# Reading a Binding Site Through Mutations: An Antibody Fv Against a Rap1a Immunity Protein Domain

The target is a Rap1a immunity protein domain-containing protein from Alphaproteobacteria, and the sequence shown may be one domain of it.

Target sequence: MTATRSAFAALIGLAGLAAAPSPAGAGDVFLLGDKLYKTCVQDPDFCQGYVSGVADVMFGTEAPILGSRACPKAGTTIGDAAAAAVEWMGKNPKRLKFTAYSVVAVALGESFPCE

The binder is an antibody Fv, a heavy variable domain paired with a light one.

Starting binder: VH: DVQLQESGPSLVKPSQTLSLTCSVTGDSITKGEWSWIRKFPGNRLEYMGYVFYKIIIFYNPSLKSRISITRDTSKNQYYLDLNSVTTEDTATYYCANTDEDYWGQGTLVTVSA VL: DIVLTQSPATLSVTPGNSVSLSCRASQSVEKLLHWYQQKSHESPRLLIKYATELQSGIPSRFSGSGSGTDFTLSINSVETEDFGMYFCQQDYGASLTFGGGTKLEIK

The predicted pose of the binder on its target:
């Protein structure tokens, strides 16, 4: 169970908010955005693996994740996706209190926008 | 040329529900953060709540169960419902996307018997 | 809630002079603090994001500094269009909060 520092007072912890926790079902996730971002700095191979998992869903199926949709150009690599996600997270630190997969989904959608 | 426009009543009686609509043109409300913010007499601002993609709906704890923010993506509109209003809810209400710094013009809502 | 205390409440200045506006947070918000300007009868306008990032279209006489609990908005050589309200806002906590504002007015 992650004891999260998330500014969402119970992103997973449930305190102080009228709204439900971030993810449906109120369950824990393995990673929040802030932990992923720090891990991306320290362990690029883990970062690439995590990001590629989200990218496989979004790029491969062209399905949105939580309302974020990505349209990568032909030739986009897993490395391109990981680099884009890390850059986005660095420029959007207020979003790192959300779950890691949702942060990556937004990062990929904004970095590879659909026209 | 993104535009946000608040609409709804300018006068609401105590104990009623205040309902406002934000109509958005030039951008899709399915992406990004869409907020309600109010300014009280005396120039105090309060961040009432927001929706961010389909990831989260956030409500200010001071509003607890009185507030609801919903969306109709087919109309590209999002809504504020504030239940059980009192005269302390008199304020200018703004809809906004604060990431892009898009704001509506604001609508004054007076709660008075 | 994270309380943001702005000081002074009112700042009178002659155009051409420089000023600094203070925002103090009740706990660290790291760099997740933003500055807004609101003139009479207008919607707020974002000036500075993440404590120091000047927004596109905002004059370079505006700058921001600080991290943690102490933040400053500086206006070098105030111009007449700069008069109005200034608010800080934090994005660190579960609840997003604004400071009480500083009114910048002509001396």
């Amino acid at each position: 169970m992650t004891a999260t520092r998330s500014a969402f007072a119970a992103l997973i912890g449930l305190a102080g908010l009228a709204a439900a926790p971030s993810p449906a079902g109120a369950g824990d996730v393995f990673l929040l955005g802030d932990k992923l971002y720090k891990t991306c700095v320290q362990d690029p191979d883990f970062c690439q693996g995590y990001v590629s998992g989200v990218a496989d869903v979004m790029f491969g199926t062209e399905a949105p994740i939580l309302g974020s949709r990505a349209c990568p150009k032909a030739g986009t690599t897993i490395g391109d996706a990981a680099a884009a996600a890390v850059e986005w997270m660095g420029k959007n630190p207020k979003r790192l209190k959300f779950t890691a997969y949702s942060v990556v989904a937004v990062a990929l959608g904004e970095s590879f926008p659909c026209e | 040329d993104v535009q946000l426009q608040e609409s709804g009543p300018s006068l609401v009686k105590p104990s009623q529900t205040l309902s406002l609509t934000c109509s958005v043109t030039g951008d899709s409300i399915t992406k990004g953060e869409w907020s309600w913010i109010r300014k009280f007499p005396g120039n105090r601002l309060e961040y009432m709540g927001y929706v961010f993609y389909k990831i989260i709906i956030f409500y200010n704890p001071s509003l607890k169960s009185r507030i609801s923010i919903t969306r109709d993506t087919s109309k590209n509109q999002y809504y504020l419902d504030l239940n059980s209003v009192t005269t302390e809810d008199t304020a200018t209400y703004y809809c906004a996307n604060t990431d892009e710094d898009y704001w509506g013009q604001g609508t004054l809502v007076t709660v008075s018997a | 809630d994270i309380v943001l205390t702005q000081s002074p409440a009112t700042l009178s200045v002659t155009p051409g002079n420089s000023v600094s506006l203070s925002c103090r947070a009740s706990q660290s918000v790291e760099k997740l603090l933003h500055w807004y300007q609101q003139k009479s009868h207008e919607s707020p306008r974002l000036l500075i994001k993440y404590a120091t990032e000047l927004q596109s279209g905002i004059p370079s006489r505006f700058s921001g500094s600080g991290s943690g609990t102490d933040f400053t908005l500086s206006i070098n050589s105030v111009e007449t269009e700069d008069f109005g309200m200034y608010f800080c806002q934090q994005d660190y906590g579960a609840s997003l909060t604004f400071g009480g504002g500083t009114k910048l007015e002509i001396k």

Residues are numbered sequentially along each chain as shown, not by an antibody scheme. The structures and every change in binding described here are computed, not measured.

The site combines helix residues (Trp88, Lys91, Pro93, Lys94, Arg95, Ser102, Val106, Glu110) with loop residues (Leu66, Gly67, Ser68, Asn92, Lys97, Phe98). It is rich in positive charge, with greasy patches between. In the starting model, heavy Glu33 and Asp99 pair with target Arg95, and Asp99 also pairs with Lys94. Heavy residues 52 to 56 cover the stretch from Leu66 to Val106. Light Leu32, Tyr50 and Asp91 gather around target Lys94.

Each variant below is compared with the running best, which changes only when a variant is predicted to beat it.

## Heavy p.Phe52Tyr + p.Ile55Gly

What is the predicted binding outcome of heavy p.Phe52Tyr + p.Ile55Gly, made in the starting design?

A large reduction. Heavy Phe52 rests against target Arg95, Phe98 and Val106, while heavy Ile55 fills in against Leu66 and Ser102. The model cannot place the variant reliably, so its new contacts are unreadable. Glycine has no side chain to replace isoleucine's greasy surface, a likely cost, but the pair does not show which mutation matters more.

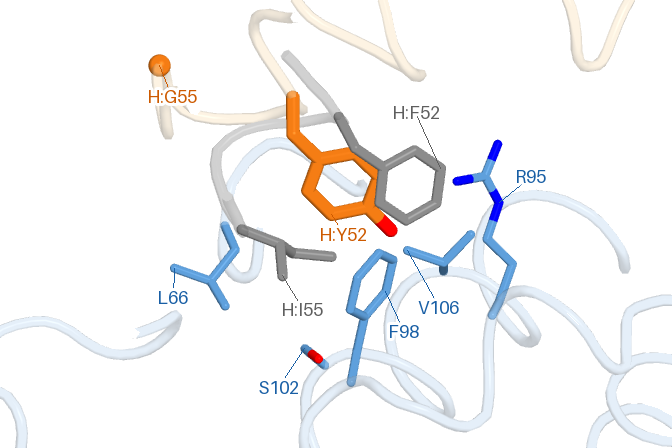
Heavy p.Phe52Tyr + p.Ile55Gly laid onto the earlier pose, near target Arg95, Phe98 and Leu66; old side chains are gray, new ones orange and target residues blue. Dashes in these pictures mark polar contacts in a single prediction; the text follows the consensus of the predictions, so the two can differ.

## Heavy p.Phe52Tyr

True or false: relative to the running best, still the starting design, heavy p.Phe52Tyr alone is predicted to favor binding to the target.

False; it is predicted to disfavor binding. The loss is plain, though smaller than the pair's. Phenylalanine's contacts with target Arg95, Phe98 and Val106 are again replaced by a placement too uncertain to read. Tyrosine keeps the ring but adds a polar hydroxyl, which may sit poorly beside Phe98 and Val106.

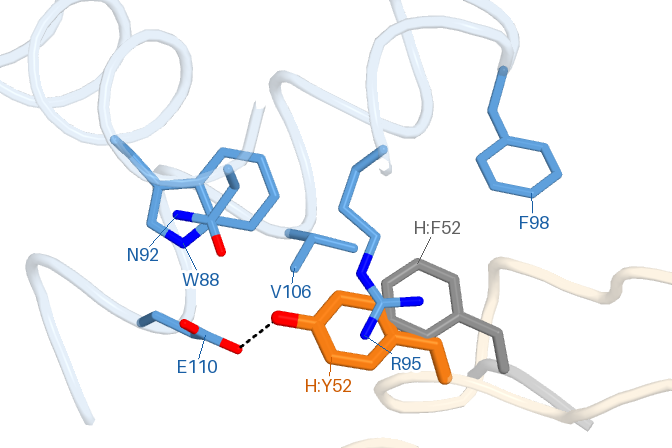
Heavy p.Phe52Tyr near target Arg95, Phe98 and Val106.

## Light p.Glu30Val

Could you give a verdict on light p.Glu30Val in the starting design: a predicted help, a hindrance, or neither?

A serious hindrance, by prediction. Light Glu30, in the first light-chain loop, has no lasting contact with the target, and the valine variant has no trustworthy pose. The contacts therefore don't explain the result. One possibility is that losing a negative charge matters near so positive a surface.

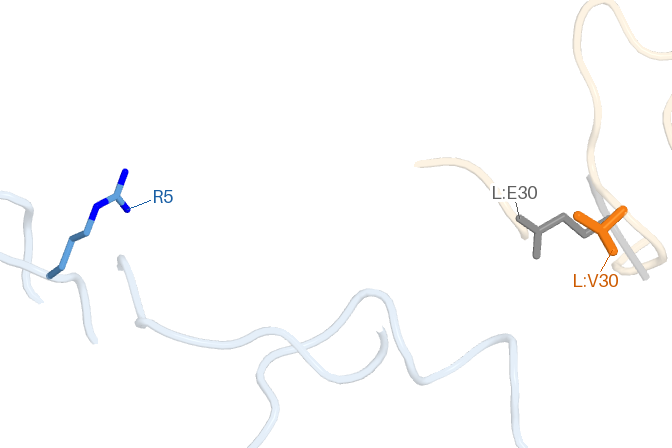
Light p.Glu30Val, with target Arg5 drawn.

## Heavy p.Phe52Trp + light p.Ala94Ile

Is the heavy p.Phe52Trp + light p.Ala94Ile variant of the starting design worth synthesizing if the goal is stronger predicted binding?

Yes, likely worth it: binding is predicted to improve, and both mutations carry forward. Heavy Trp52 keeps the contacts with target Arg95, Phe98 and Val106 and adds Trp88. Light Ala94 only grazes target Phe8, whereas Ile94 settles against Lys97 and Phe98 as the pose shifts. More greasy surface on both chains plausibly helps, but the two contributions cannot be separated.

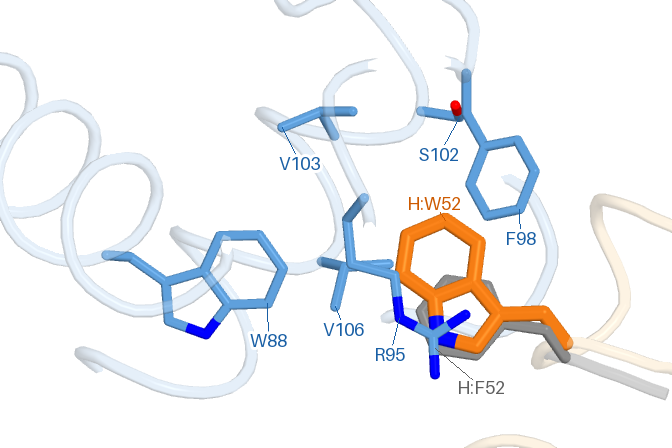
Heavy p.Phe52Trp near target Trp88, Arg95, Phe98 and Val106.

## Heavy p.Glu33Tyr + light p.Ile94Ser

Suppose you need a binder at least as good as the running best, which now has heavy Trp52 and light Ile94. Is heavy p.Glu33Tyr + light p.Ile94Ser predicted to clear that bar?

No, it is predicted to fall far short. Heavy Glu33 forms a salt bridge with target Arg95, and light Ile94 covers Lys97 and Phe98. No dependable pose emerges for the replacements. Tyrosine cannot supply glutamate's negative charge, and serine offers less greasy surface than isoleucine; either loss could contribute.

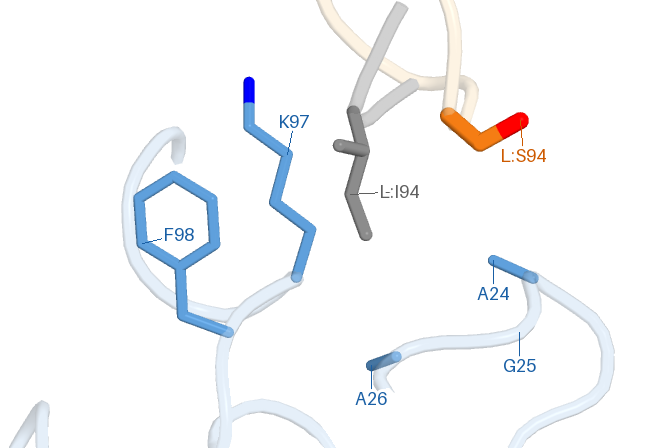
Light p.Ile94Ser laid onto the earlier pose, near target Lys97 and Phe98.

## Light p.Tyr50Ala

What is the predicted binding outcome of light p.Tyr50Ala in that same running best?

A large reduction. Light Tyr50 lies against target Pro93 and Lys94, and the alanine variant has no reliable modelled position. Alanine is far smaller and has no aromatic ring, so the likeliest reading is that this corner loses needed cover.

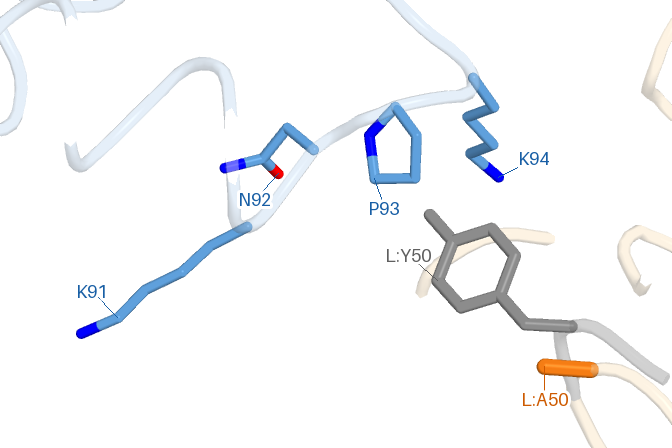
Light p.Tyr50Ala near target Pro93 and Lys94.

## Heavy p.Lys54Gly

True or false: relative to the running best, heavy p.Lys54Gly is predicted to favor binding to the target.

False; binding is predicted to be essentially unaffected. Heavy Lys54 touches target Leu66 and Gly67 and shares a backbone hydrogen bond with Leu66. Glycine holds no steady contact, yet heavy Trp52 and Ile56 both gain contact with target Ser102, which may offset the loss. The lysine side chain seems dispensable, and the running best stays as it was.

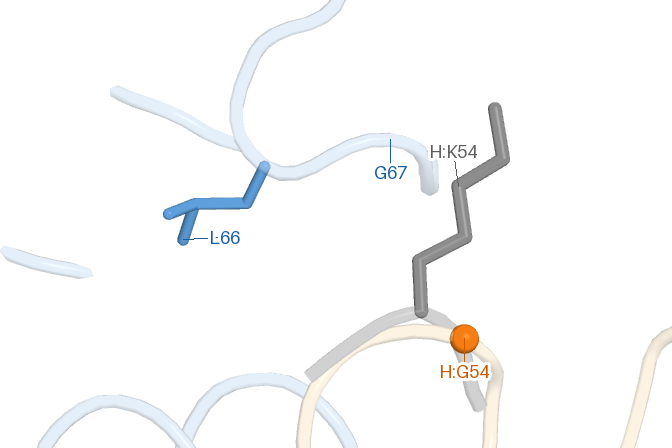
Heavy p.Lys54Gly near target Leu66 and Gly67.

## Heavy p.Lys54Asp

Could you give a verdict on heavy p.Lys54Asp, at the same position: a predicted help, a hindrance, or neither?

A help, by prediction, so Asp54 joins the running best. Contacts alone would not suggest it: the lysine's interactions with target Leu66 and Gly67 shrink to a light touch on Gly67, and the pose shifts. Charge offers a tentative reason, since aspartate replaces a positive side chain with a negative one over a largely positive site.

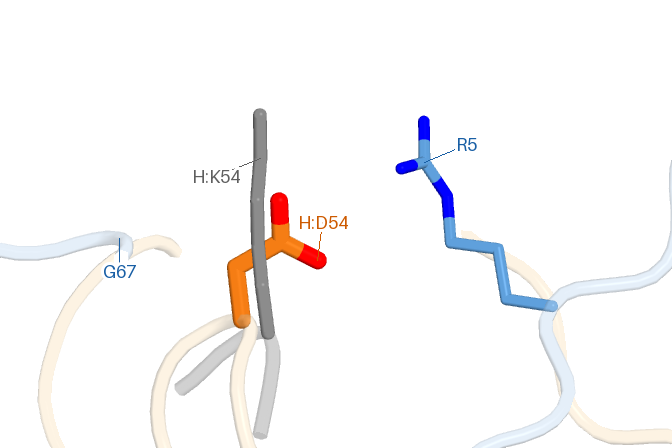
Heavy p.Lys54Asp, with the old binder laid onto the new pose, near target Gly67 and Arg5.

## Heavy p.Glu33Leu

Is the heavy p.Glu33Leu variant of this updated design worth synthesizing if the goal is stronger predicted binding?

No, it is predicted to bind less well. Heavy Glu33 lies against target Arg95 and forms a salt bridge with it; Leu33 only brushes Arg95, and the pose moves. Leucine is uncharged, so the lost charge pairing is a likely cause.

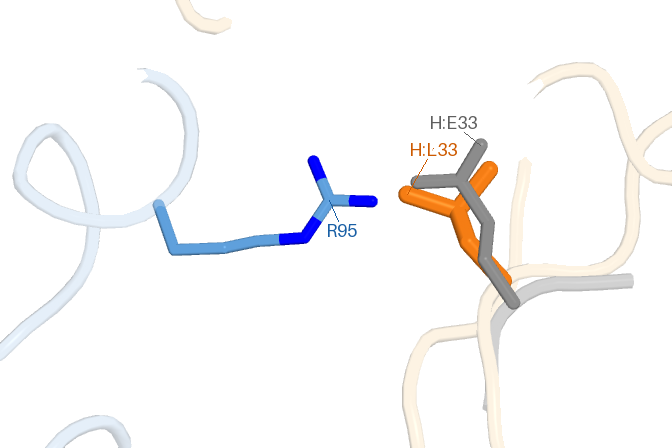
Heavy p.Glu33Leu near target Arg95.

## Light p.Gly93Leu

You again need a binder at least as good as the running best. Is light p.Gly93Leu predicted to clear the bar?

Yes, it is predicted to roughly match it, without replacing it. The backbone of light Gly93 hydrogen-bonds to target Lys97. With leucine the pose shifts and only a marginal contact with Lys97 remains. This hydrogen bond may therefore be worth little by itself, or the shift may compensate for it.

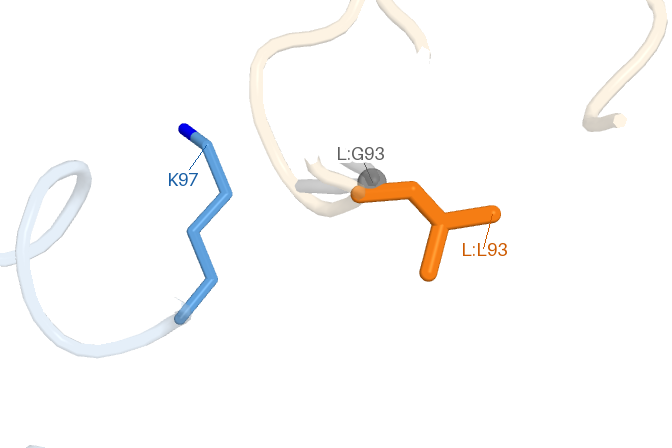
Light p.Gly93Leu, with the old binder laid onto the new pose, near target Lys97.

## Heavy p.Ile56Ala

What is the predicted binding outcome of heavy p.Ile56Ala?

An improvement, and Ala56 is carried forward. Both isoleucine and alanine rest on target Phe98, but the pose shifts around them. Heavy Tyr53 gains contact with target Gly67 and Ser68, and heavy Asp54 gains a backbone hydrogen bond with Leu66, while heavy Trp52 loses Trp88. The smaller side chain may give its neighbors room to settle closer.

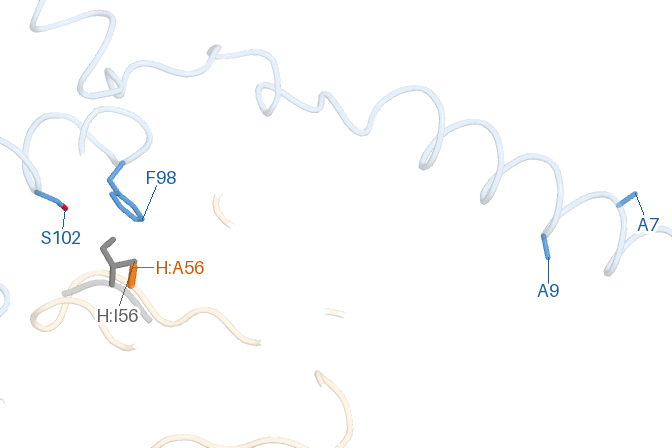
Heavy p.Ile56Ala near target Phe98 and Ser102.

## Heavy p.Ile29Val

True or false: relative to the running best, now with Ala56, heavy p.Ile29Val is predicted to favor binding to the target.

True, so Val29 is kept as well. Neither isoleucine nor valine at this first-loop position has a steady contact with the target, and no other contact changes. The model offers no visible reason for the gain.

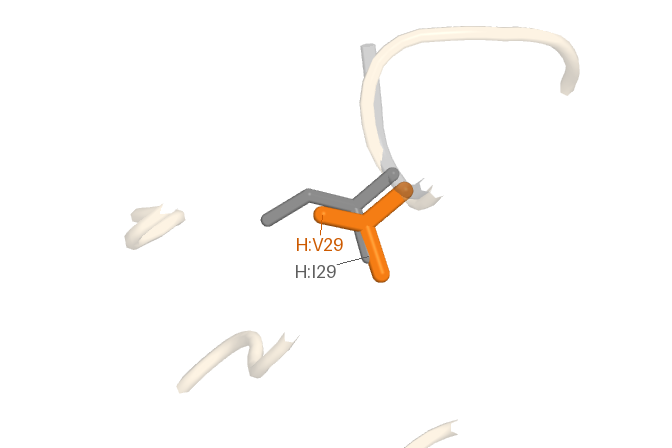
Heavy p.Ile29Val, with no target residue close enough to be drawn.

## Heavy p.Trp52Asp

Could you give a verdict on heavy p.Trp52Asp: a predicted help, a hindrance, or neither?

A large hindrance, by prediction. Heavy Trp52 covers target Arg95, Phe98 and Val106; Asp52 keeps only a salt bridge with Arg95. As the pose shifts, heavy Glu33 leaves Arg95 to pair with Lys94. One charge pairing probably cannot repay the loss of a broad aromatic surface over Phe98 and Val106.

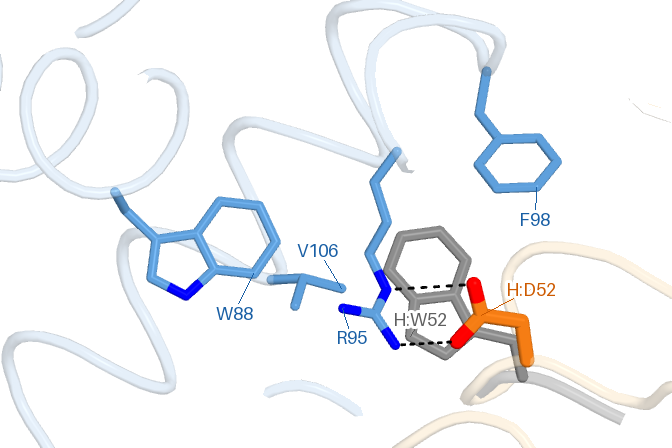
Heavy p.Trp52Asp near target Trp88, Arg95, Phe98 and Val106.

## Heavy p.Tyr50Pro + light p.Ile94Pro

Is the heavy p.Tyr50Pro + light p.Ile94Pro variant worth synthesizing if the goal is stronger predicted binding?

No, binding is predicted to be much weaker. Heavy Tyr50 has only a slight contact with target Phe98, which proline loses. Light Ile94 lies on Lys97 and Phe98, while Pro94 just reaches Lys97. Heavy Phe58 gains both of those target residues, but heavy Tyr53 lets go of Gly67 and Ser68. Proline's rigidity may disturb either loop; the pair leaves the blame unassigned.

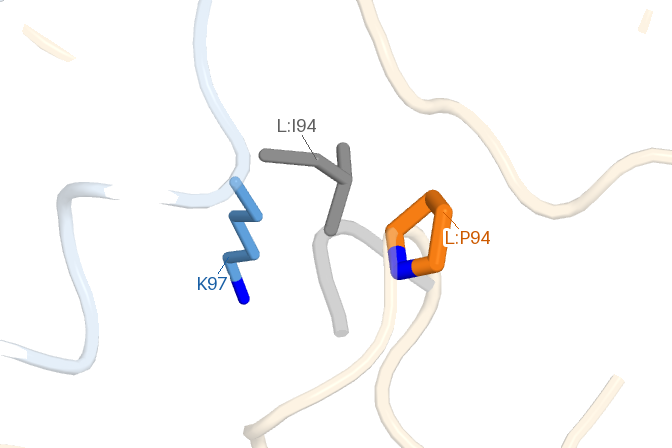
Light p.Ile94Pro, with the old binder laid onto the new pose, near target Lys97.

## Light p.Leu96Phe

You still need a binder at least as good as the running best. Is light p.Leu96Phe predicted to clear that bar?

No, it is predicted to fall short. Light Leu96 itself only skims target Lys97, and Phe96 has no steady contact. The larger changes are nearby: light Asp91 loses its backbone hydrogen bond to Lys97, and light Tyr50 loses its contact with Lys94. The bulkier ring may be displacing these neighbors.

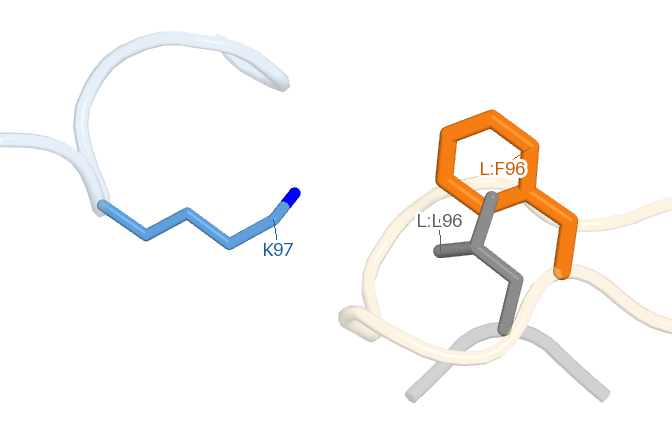
Light p.Leu96Phe near target Lys97.

## Light p.Gly93Val

What is the predicted binding outcome of light p.Gly93Val, at the position where leucine was tried earlier?

A reduction. Valine, like leucine, costs the backbone hydrogen bond to target Lys97 and leaves a fleeting contact. Since leucine roughly held its level in an earlier background, that lost bond cannot be the whole story, and the contacts don't explain the difference.

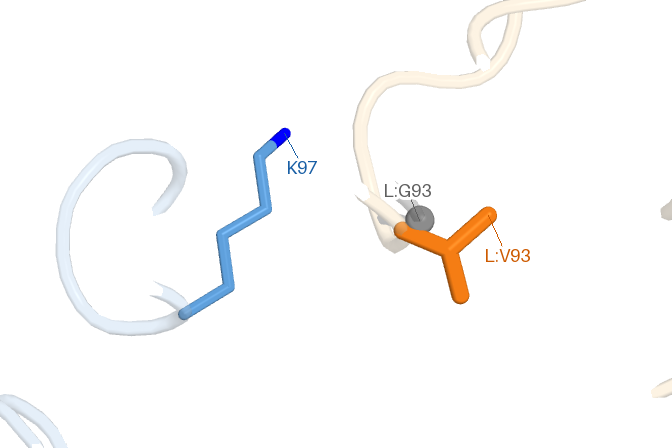
Light p.Gly93Val, with the old binder laid onto the new pose, near target Lys97.

## Light p.Asp91Gln

True or false: relative to the running best, light p.Asp91Gln is predicted to favor binding to the target.

False; it is predicted to disfavor binding strongly. Light Asp91 forms salt bridges with target Lys94 and Lys97, plus a backbone hydrogen bond to Lys97. Gln91 keeps contact with Lys94 and hydrogen-bonds to it, but loses the rest. Glutamine is polar yet uncharged, so it probably cannot replace aspartate between two lysines.

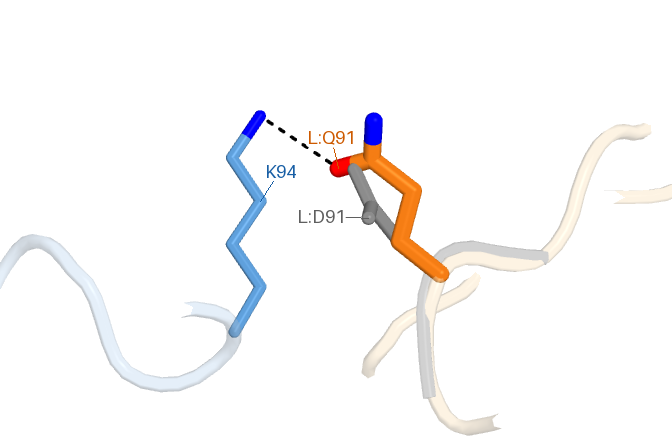
Light p.Asp91Gln, with the old binder laid onto the new pose, near target Lys94.

## Light p.Leu32Val

Could you give a verdict on light p.Leu32Val: a predicted help, a hindrance, or neither?

Neither, really; predicted binding is about the same. Light Leu32 touches target Pro93 and Lys94, and the smaller valine keeps only Lys94. Valine is still greasy, which may be enough here. The running best remains unchanged.

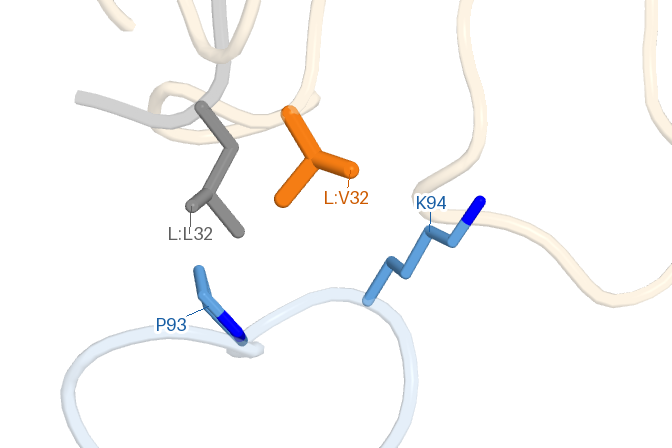
Light p.Leu32Val near target Pro93 and Lys94.

## The overall best

The best design carries heavy p.Ile29Val + p.Phe52Trp + p.Lys54Asp + p.Ile56Ala and light p.Ala94Ile. It is predicted to bind far better than the starting design.

Final binder: VH: DVQLQESGPSLVKPSQTLSLTCSVTGDSVTKGEWSWIRKFPGNRLEYMGYVWYDIAIFYNPSLKSRISITRDTSKNQYYLDLNSVTTEDTATYYCANTDEDYWGQGTLVTVSA VL: DIVLTQSPATLSVTPGNSVSLSCRASQSVEKLLHWYQQKSHESPRLLIKYATELQSGIPSRFSGSGSGTDFTLSINSVETEDFGMYFCQQDYGISLTFGGGTKLEIK

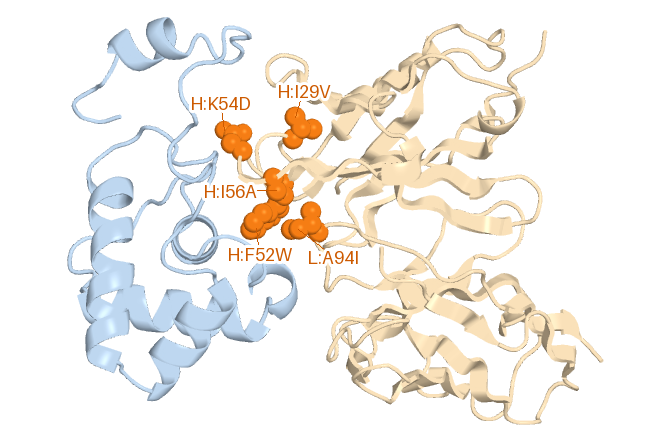
The whole final complex, with the target pale blue, the binder pale orange and the side chains that differ from the start shown as orange spheres.

## What this target wants from a binder

The predictions favor negative charge facing the target's lysines and arginine. Light Asp91 answers Lys94 and Lys97, and even polar glutamine is a poor substitute. Heavy Glu33 answers Arg95; leucine weakens predicted binding, and tyrosine appears only in a failing pair. Heavy Asp99 pairs with Lys94 and Arg95 but is never varied. At heavy 54, aspartate does better than lysine, while glycine merely matches lysine.

They also favor broad, greasy cover. Heavy 52 wants a large aromatic over Arg95, Phe98 and Val106: tryptophan is in the best design, though it arrives together with light Ile94, while tyrosine and aspartate both do worse. Light Tyr50 should keep its ring against Pro93 and Lys94. Light 32 accepts leucine or valine. Light Ile94 suits Lys97 and Phe98, but each test there comes with a second mutation, so its own value is uncertain.

Size needs restraint elsewhere. Alanine beats isoleucine at heavy 56, phenylalanine hurts at light 96, and light 93 tolerates leucine but not valine. Finally, light Glu30 and heavy Val29 are worth keeping on the predictions alone, even though the contacts do not show why.